# Mutating a minibinder against a Hymenobacter DUF6438 protein

The binder covered a patch of loops and neighboring strands on a DUF6438 domain-containing protein from Hymenobacter. This surface offered an aromatic loop flanked by charged and polar side chains.

Target sequence: MRLLSLLLPLLLACSAQAQQPARPKATPPAHAKPKPSKAAVASKPAPAAQPVITLERTPCFGRCPHYKAYIFPDGRVQYEGFRYAPMEGQAESRLPPAMVQKMLQQAKSIGFQQLKSEYTGDISDLPSTILTIRYGATTKTVKAEQGTPAALQELLTFVTTEVESNVGTSVR

Starting binder, 65 residues: DELFEEQLREVLRIMKTPRFREEGWSAENVIYHLVHKLKMKDLSPKEKDYYYKRLKEEVKRRVSQ

Structure prediction before any mutation:
């Protein structure tokens, strides 16, 4: 009778309320896993976690494209378009990595990191182009709206042209 | 709602300027710019959608009076 009590209290556990060891899980059939292993579809390595270039074009009182683009060192572009943008909604596209390096080289050649944070004025109907470049742990952001230096305008035209033409061809 | 009344006054003021007609602007685009670039740009997406729609409706109502 003492043995039966010990076997029965194994449901409750010794001097504690513990009922029992964990049941082995070797029993449950995985028939609810009717799918093939999906590990075989991981075809691309994960890209770098941080963009190196961020571009935004703001609205204006007219027909100005409104969008954001995040450009990664490997050439991946994450894009969100709004009113008058080349595409509305979210998209992902890719620039050649060499093109991203050309953008960074041109930014370096004009001293982008030492530019003013803003080139703005008192005209409220104008769009802004906002460019952010990552320099390791820090970033430099420049907002160009009015009084933009010629070299900065050339860089902004280069970046916006490549992003806008690329987004339109990558989304189907 | 002070923000709404302020922005409504600004839209109506801009619509009366010579530049509004000369540049071919629309009330809708002026409102969109105010909501998304100017004083309302830091509001949540839901709040921006609310003010955009509300401003459009009120401007339409006042123009049709």
């Amino acid at each position: 009778m003492r043995l039966l009590s010990l076997l029965l209290p194994l449901l409750l556990a010794c001097s504690a309320q513990a009922q029992q060891p964990a049941r082995p899980k070797a029993t449950p059939p995985a028939h609810a896993k009717p799918k093939p292993s999906k590990a075989a579809v991981a075809s691309k390595p994960a890209p770098a976690a941080q963009p190196v270039i961020t571009l935004e074009r703001t609205p204006c009182f007219g027909r100005c494209p409104h969008y954001k683009a995040y450009i990664f060192p490997d050439g991946r572009v994450q894009y969100e378009g709004f009113r008058y943008a080349p595409m509305e909604g979210q998209a992902e596209s890719r620039l050649p990595p060499a093109m991203v390096q050309k953008m960074l080289q041109q930014a370096k050649s004009i001293g982008f990191q030492q530019l003013k944070s803003e080139y703005t004025g008192d005209i409220s109907d104008l769009p802004s182009t906002i460019l952010t470049i990552r320099y390791g742990a820090t970033t430099k952001t420049v907002k160009a709206e009015q009084g933009t230096p010629a070299a900065l305008q050339e860089l902004l035209t280069f970046v916006t042209t490549e992003v806008e033409s690329n987004v339109g061809t990558s989304v189907r | 709602d002070e923000l709404f009344e302020e922005q409504l006054r600004e839209v109506l003021r801009i619509m009366k300027t010579p530049r509004f007609r000369e540049e071919g602007w629309s009330a809708e685009n002026v409102i969109y710019h105010l909501v998304h670039k100017l004083k309302m740009k830091d509001l949540s997406p839901k709040e921006k959608d609310y003010y955009y729609k509300r401003l459009k409706e009120e401007v339409k109502r006042r123009v049709s009076q």

The binder's third helix lay against the target's P59–F61 loop, reaching target R83 and Y84 at one end and L126 and E145 at the other. All structures and outcomes here are computed predictions, untested by experiment. Each mutant was built on, and compared with, the running best, initially the starting binder.

## R19L/E28L/L38Y/Y52Q

Binder R19 and E28 formed salt bridges with target D125 and R83, while L38 and Y52 grazed target S124 and R83, respectively. If these four mutations were made, binding would probably be severely compromised. No reliable pose emerged, and the mutant was dropped. Leucine cannot pair with a charge, so losing the salt bridges was a plausible cause.

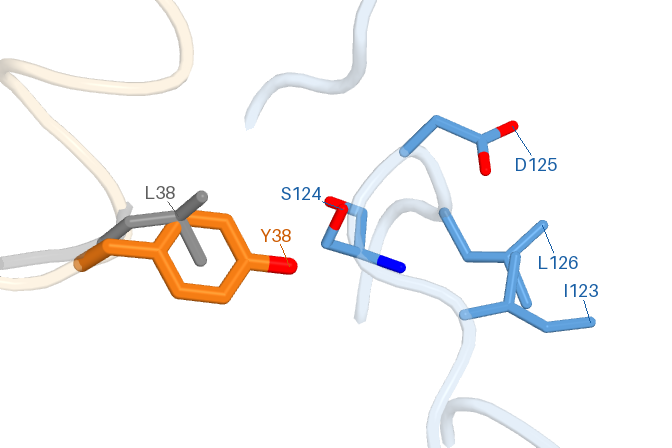
L38Y overlaid on the earlier pose near target I123–L126, with the old side chain gray, the new one orange and target residues blue. Only one of the repeated predictions is pictured each time, with dashes for its possible hydrogen bonds; some don't hold up in repeat predictions, and the text doesn't count them.

## I14V/Y32F/K37R/Y52W

Binder I14 touched target F61, and Y52 brushed R83. Binder Y32 rested on target P59, H66 and R83, hydrogen-bonding to H66, while K37 engaged target T58, L126–S128 and E145. Predicted binding suffered greatly, and the model could not place the mutant confidently. Even these conservative mutations removed a hydrogen-bonding hydroxyl and enlarged a closely surrounded charged group, either of which might have mattered.

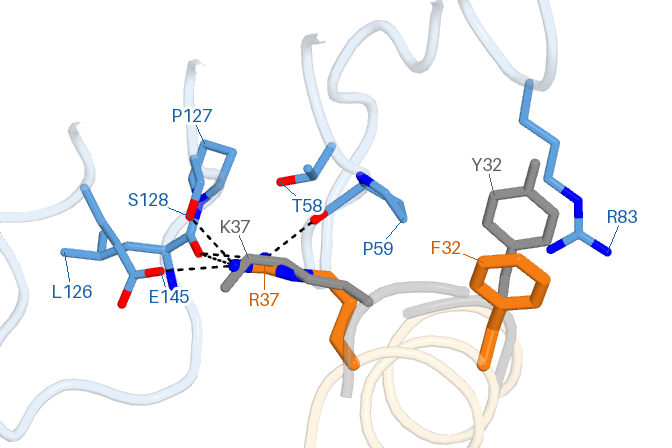
K37R and Y32F with target T58, P59, R83, L126–S128 and E145.

## I14K/W25F/E28Y/Y32E

Binder I14 and W25 flanked target F61, with W25 also touching D125; E28 and Y32 both met target R83. For this mutant, predicted binding was far lower, with no dependable pose. Placing charges where I14 and Y32 had supplied nonpolar surface probably suited the site poorly.

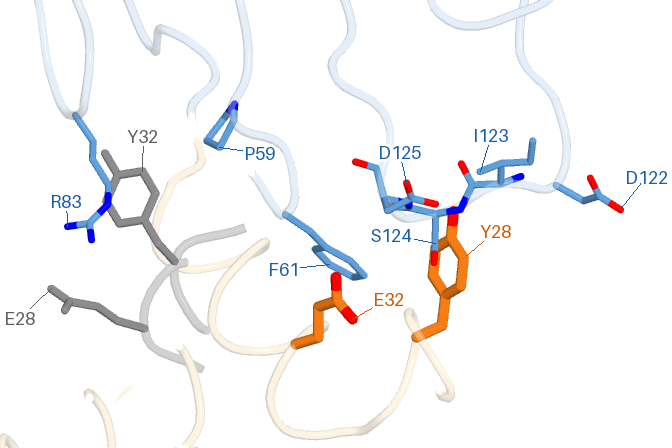
E28Y and Y32E overlaid on the earlier pose near target P59, F61, R83 and D122–D125.

## W25F/E28D/N29Q/H36S

Binder N29 hydrogen-bonded to target R83 and Y84, and H36 leaned on target H66. Binder W25 covered target F61 and D125, and E28 paired with R83. With these mutations, binding would probably be much weaker. The pose became uncertain, perhaps because the polar contacts depended on side-chain length as well as chemistry.

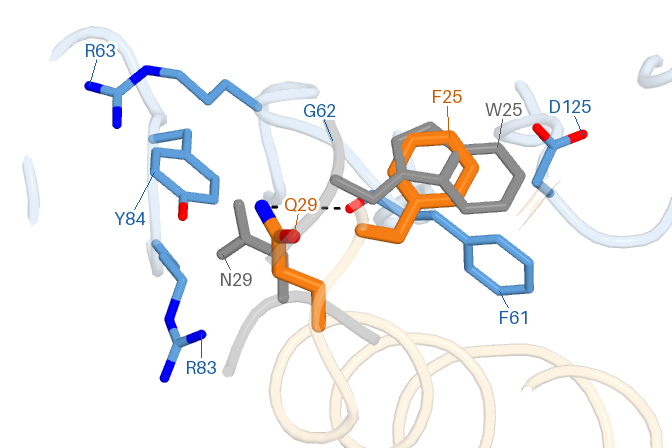
N29Q and W25F with target F61–R63, R83, Y84 and D125.

## I14L/W25F/Y32F/K37L

Binder I14 and W25 bordered target F61, Y32 hydrogen-bonded to target H66, and K37 bonded to target E145 and the L126 backbone. Modelled binding deteriorated sharply, leaving no trustworthy pose and the starting binder still the running best. The new side chains remained hydrophobic or became so, but could not reproduce those polar bonds.

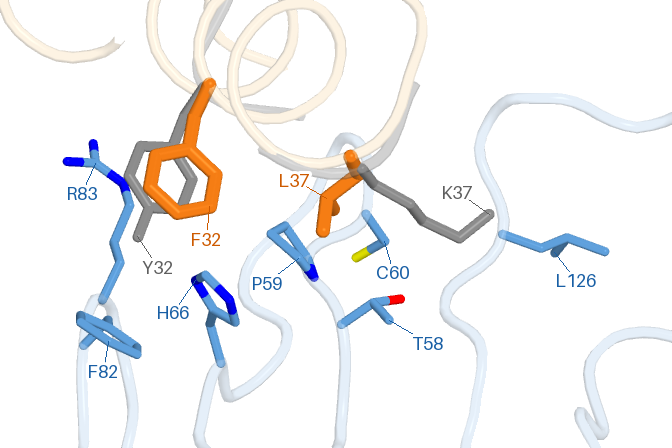
K37L and Y32F overlaid on the earlier pose near target T58–C60, H66, R83 and L126.

## I14V/N29D

Binder I14 lay against target F61, while N29 hydrogen-bonded to target R83 and Y84. For this pair, predicted binding was higher, and the mutant became the running best.

V14 still reached target F61. D29 kept the hydrogen bond and packing with target Y84 and formed a salt bridge with R83, although binder E28 stopped packing against that arginine. Aspartate adds charge without changing asparagine's size much, a possible advantage here, but neither mutation was tested alone.

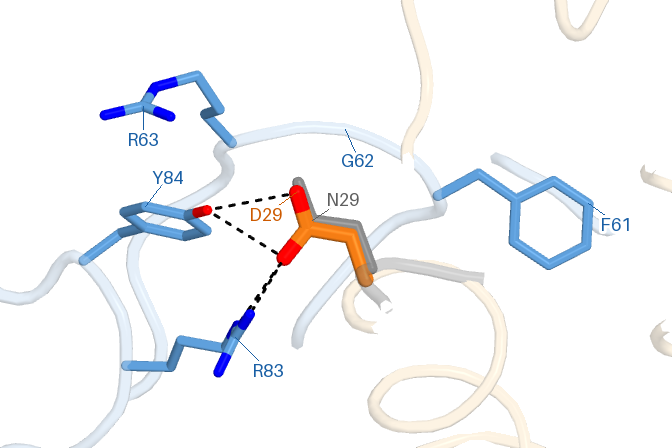
N29D with target F61–R63, R83 and Y84.

## V11T/H33F

Binder V11 had no lasting target contact. H33 sat against target P59–F61 and hydrogen-bonded to the backbone of P59, C60 and S124. If both were replaced, binding would probably be compromised, so the pair was set aside.

F33 lost the hydrogen bonds but kept the packing and reached target D125. Binder T11 and F20 now touched target F61, and H36 engaged target E56 and T58. However, binder K37 let go of target T58, L126 and E145, a loss that may have outweighed the gains.

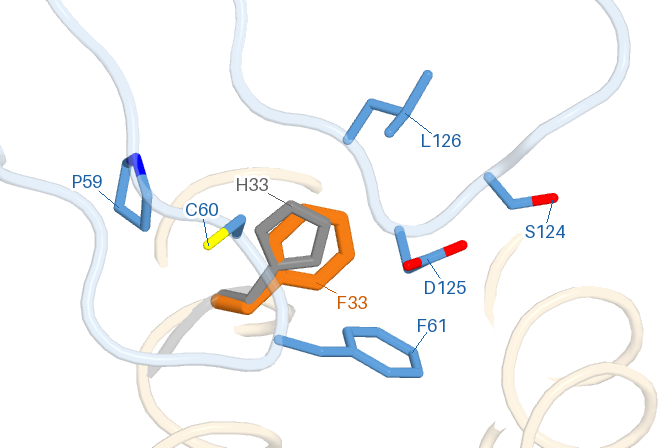
H33F with target P59–F61 and S124–L126.

## H33F/L43A/Y52F/V63T

Binder H33 again began against the target's P59–F61 loop. Y52 in the running best hydrogen-bonded to target R83, while L43 and V63 made no steady contact. Predicted binding improved, and all four mutations were carried forward.

F33 packed against target P59–F61 and D125, and F52 only skimmed R83. Binder E28 regained its packing on target R83, and K41 paired with target E56. Binder K37 kept its bonds and no longer lay close to the like-charged target K143. Phenylalanine thus seemed acceptable at position 33, with the result depending on the accompanying mutations.

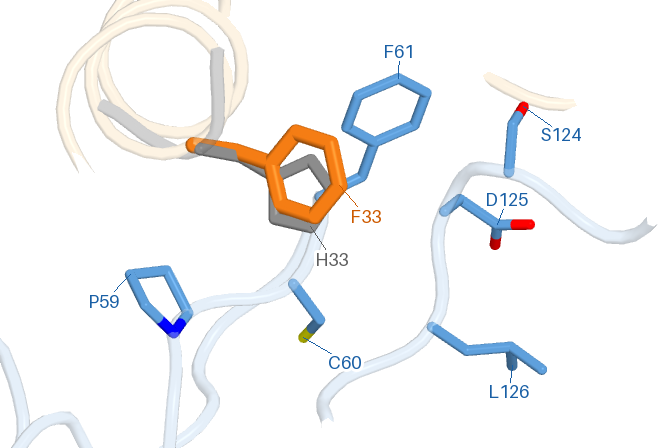
H33F beside target P59–F61 and S124–L126.

## E2A/L38K/K39Y

Binder E2, L38 and K39 had no persistent contact with the target. For these mutations, computed binding was higher, making this mutant the running best. The new residues made no steady contact either, so the interface did not explain the gain.

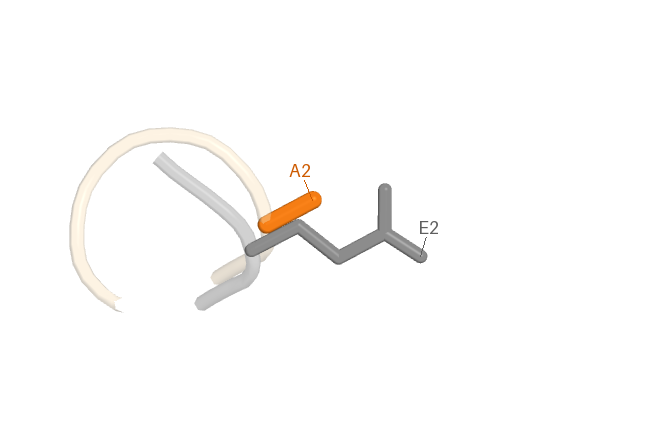
E2A, with no target residue near enough to be drawn.

## V11T/D29N/K60A

Binder D29 engaged target R83 and Y84, whereas V11 and K60 had no steady partners. If these mutations were made, binding would probably be about the same, and the running best was retained.

N29 hydrogen-bonded to both target residues, while T11 and A60 stayed clear. The salt bridge at position 29 therefore appeared dispensable in this setting, which cautioned against crediting N29D alone for the earlier gain.

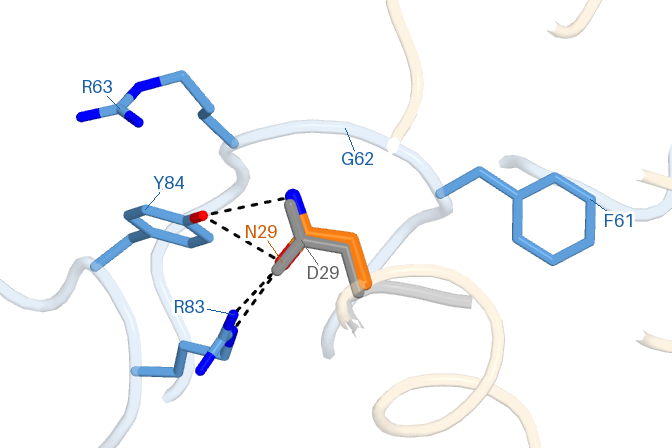
D29N with target F61–R63, R83 and Y84.

## E28A/Y32A/F33W

Binder E28 paired with target R83, Y32 spanned target P59, H66 and R83, and F33 covered the target's P59–F61 loop. Predicted binding suffered badly, and no convincing pose was found. The alanines removed most of two interface side chains, and tryptophan may have crowded the loop.

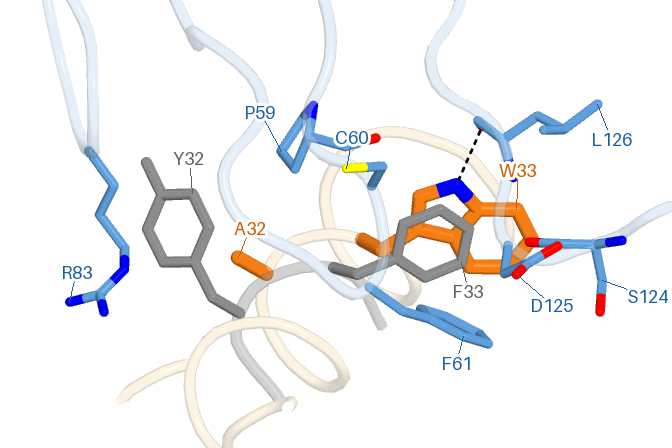
F33W and Y32A with target P59–F61, R83 and S124–L126.

## E28D/D29P/Y32F

Binder E28, D29 and Y32 all met target R83, with D29 also bonding to Y84 and Y32 to H66. For this mutant, expected binding was far lower, and its placement was unresolved. Proline could have distorted the third helix, besides removing a polar partner for the target.

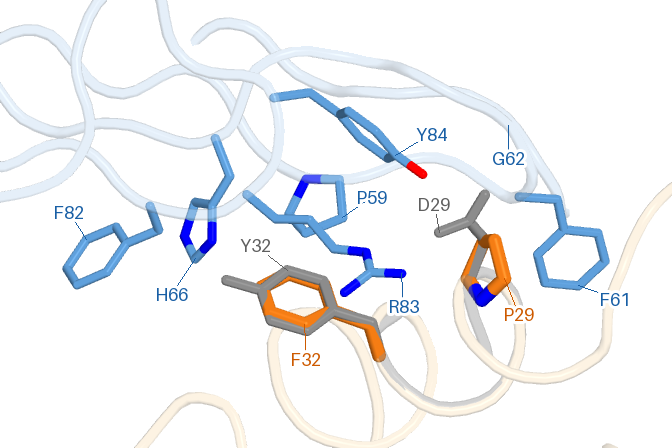
Y32F and D29P overlaid on the earlier pose near target P59, F61, H66, R83 and Y84.

## V14I/E28R/F52L

Binder V14 touched target F61, E28 formed a salt bridge with target R83, and F52 lightly contacted that arginine. With these mutations, binding would probably be weakened, and they were not kept.

I14 preserved the contact with target F61, while L52 lost touch. R28 packed against target R83 and made a hydrogen bond involving backbone, but brought two positive charges together. Repulsion in place of attraction was the likeliest cost.

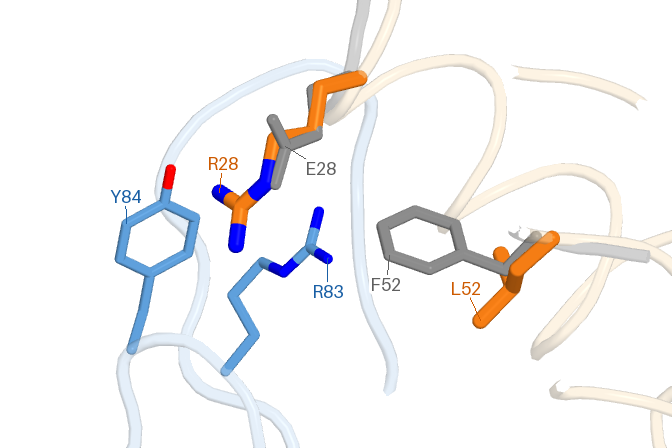
E28R and F52L with target R83 and Y84.

## D29F/Y32D/L34I/F52V

Binder D29 bonded to target R83 and Y84, and Y32 to target H66; L34 and F52 just reached target F61 and R83, respectively. Modelled binding fell steeply, without a credible pose. Putting a ring at the small polar position and an acid at the aromatic one probably mismatched both.

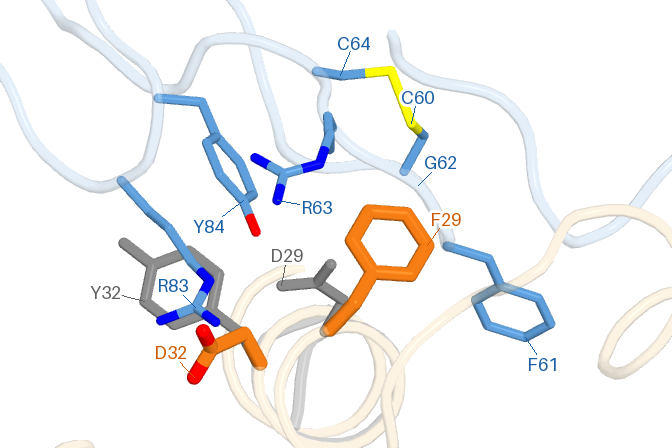
D29F and Y32D overlaid on the earlier pose near target C60–C64, R83 and Y84.

## V14I/E28H/V30Y

Binder V14 and V30 both packed against target F61, and E28 paired with target R83. For these mutations, predicted binding was much lower, and the model settled on no reliable arrangement. Tyrosine may have been too bulky beside target F61, while histidine lacked glutamate's negative charge.

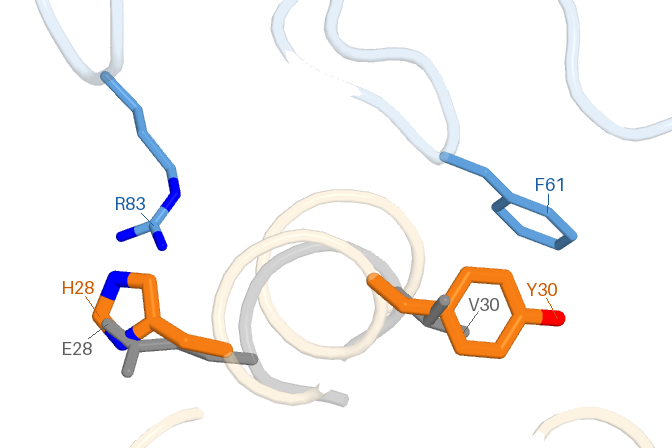
E28H and V30Y overlaid on the earlier pose near target F61 and R83.

## R19F/W25F/D29S/K41R

Binder R19, D29 and K41 formed salt bridges with target D125, R83 and E56, respectively, and W25 lay on target F61 and D125. If these mutations were made, binding would probably be heavily compromised, so the running best stood.

The pose shifted. R41 kept its salt bridge, but F19 merely packed against target D125, F25 moved to target F61 and G62, and S29 only skimmed the nearby loops. Weaker anchoring at target D125 and R83 may have let the binder slide.

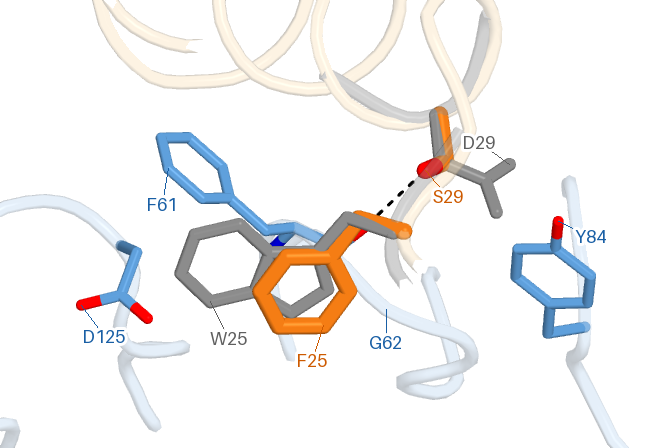
D29S and W25F with target F61, G62, Y84 and D125, the old binder overlaid on the new pose.

## The final design

The best design carried E2A/I14V/N29D/H33F/L38K/K39Y/L43A/Y52F/V63T. Its predicted binding was far better than that of the starting binder, and its interface was modelled with confidence.

Final sequence: DALFEEQLREVLRVMKTPRFREEGWSAEDVIYFLVHKKYMKDASPKEKDYYFKRLKEEVKRRTSQ

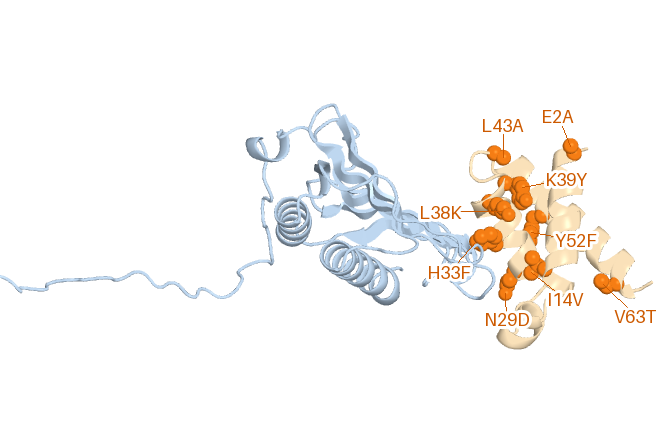
The final complex, with the target pale blue, the binder pale orange and side chains that differ from the start as orange spheres.

## What this target wants from a binder

The predictions favored nonpolar packing around target F61, supplied by binder V14, W25, V30 and F33. They also favored Y32, whose ring and hydroxyl suited target P59, H66 and R83, with binder H36 alongside H66.

Around this core, the preferred design matched the target's charges: binder R19 to target D125, E28 to R83, K37 to E145 and K41 to E56. Position 29 accepted a small polar residue, aspartate or asparagine, facing target R83 and Y84.

Every mutant that replaced binder R19, W25, E28, Y32 or K37 was predicted to bind less well, even with conservative replacements. The predictions also argued against positive charge at position 28, proline or a ring at 29, and extra bulk at 30 or beyond phenylalanine at 33. Because mutations always came in groups, these preferences remain inferences about the individual positions.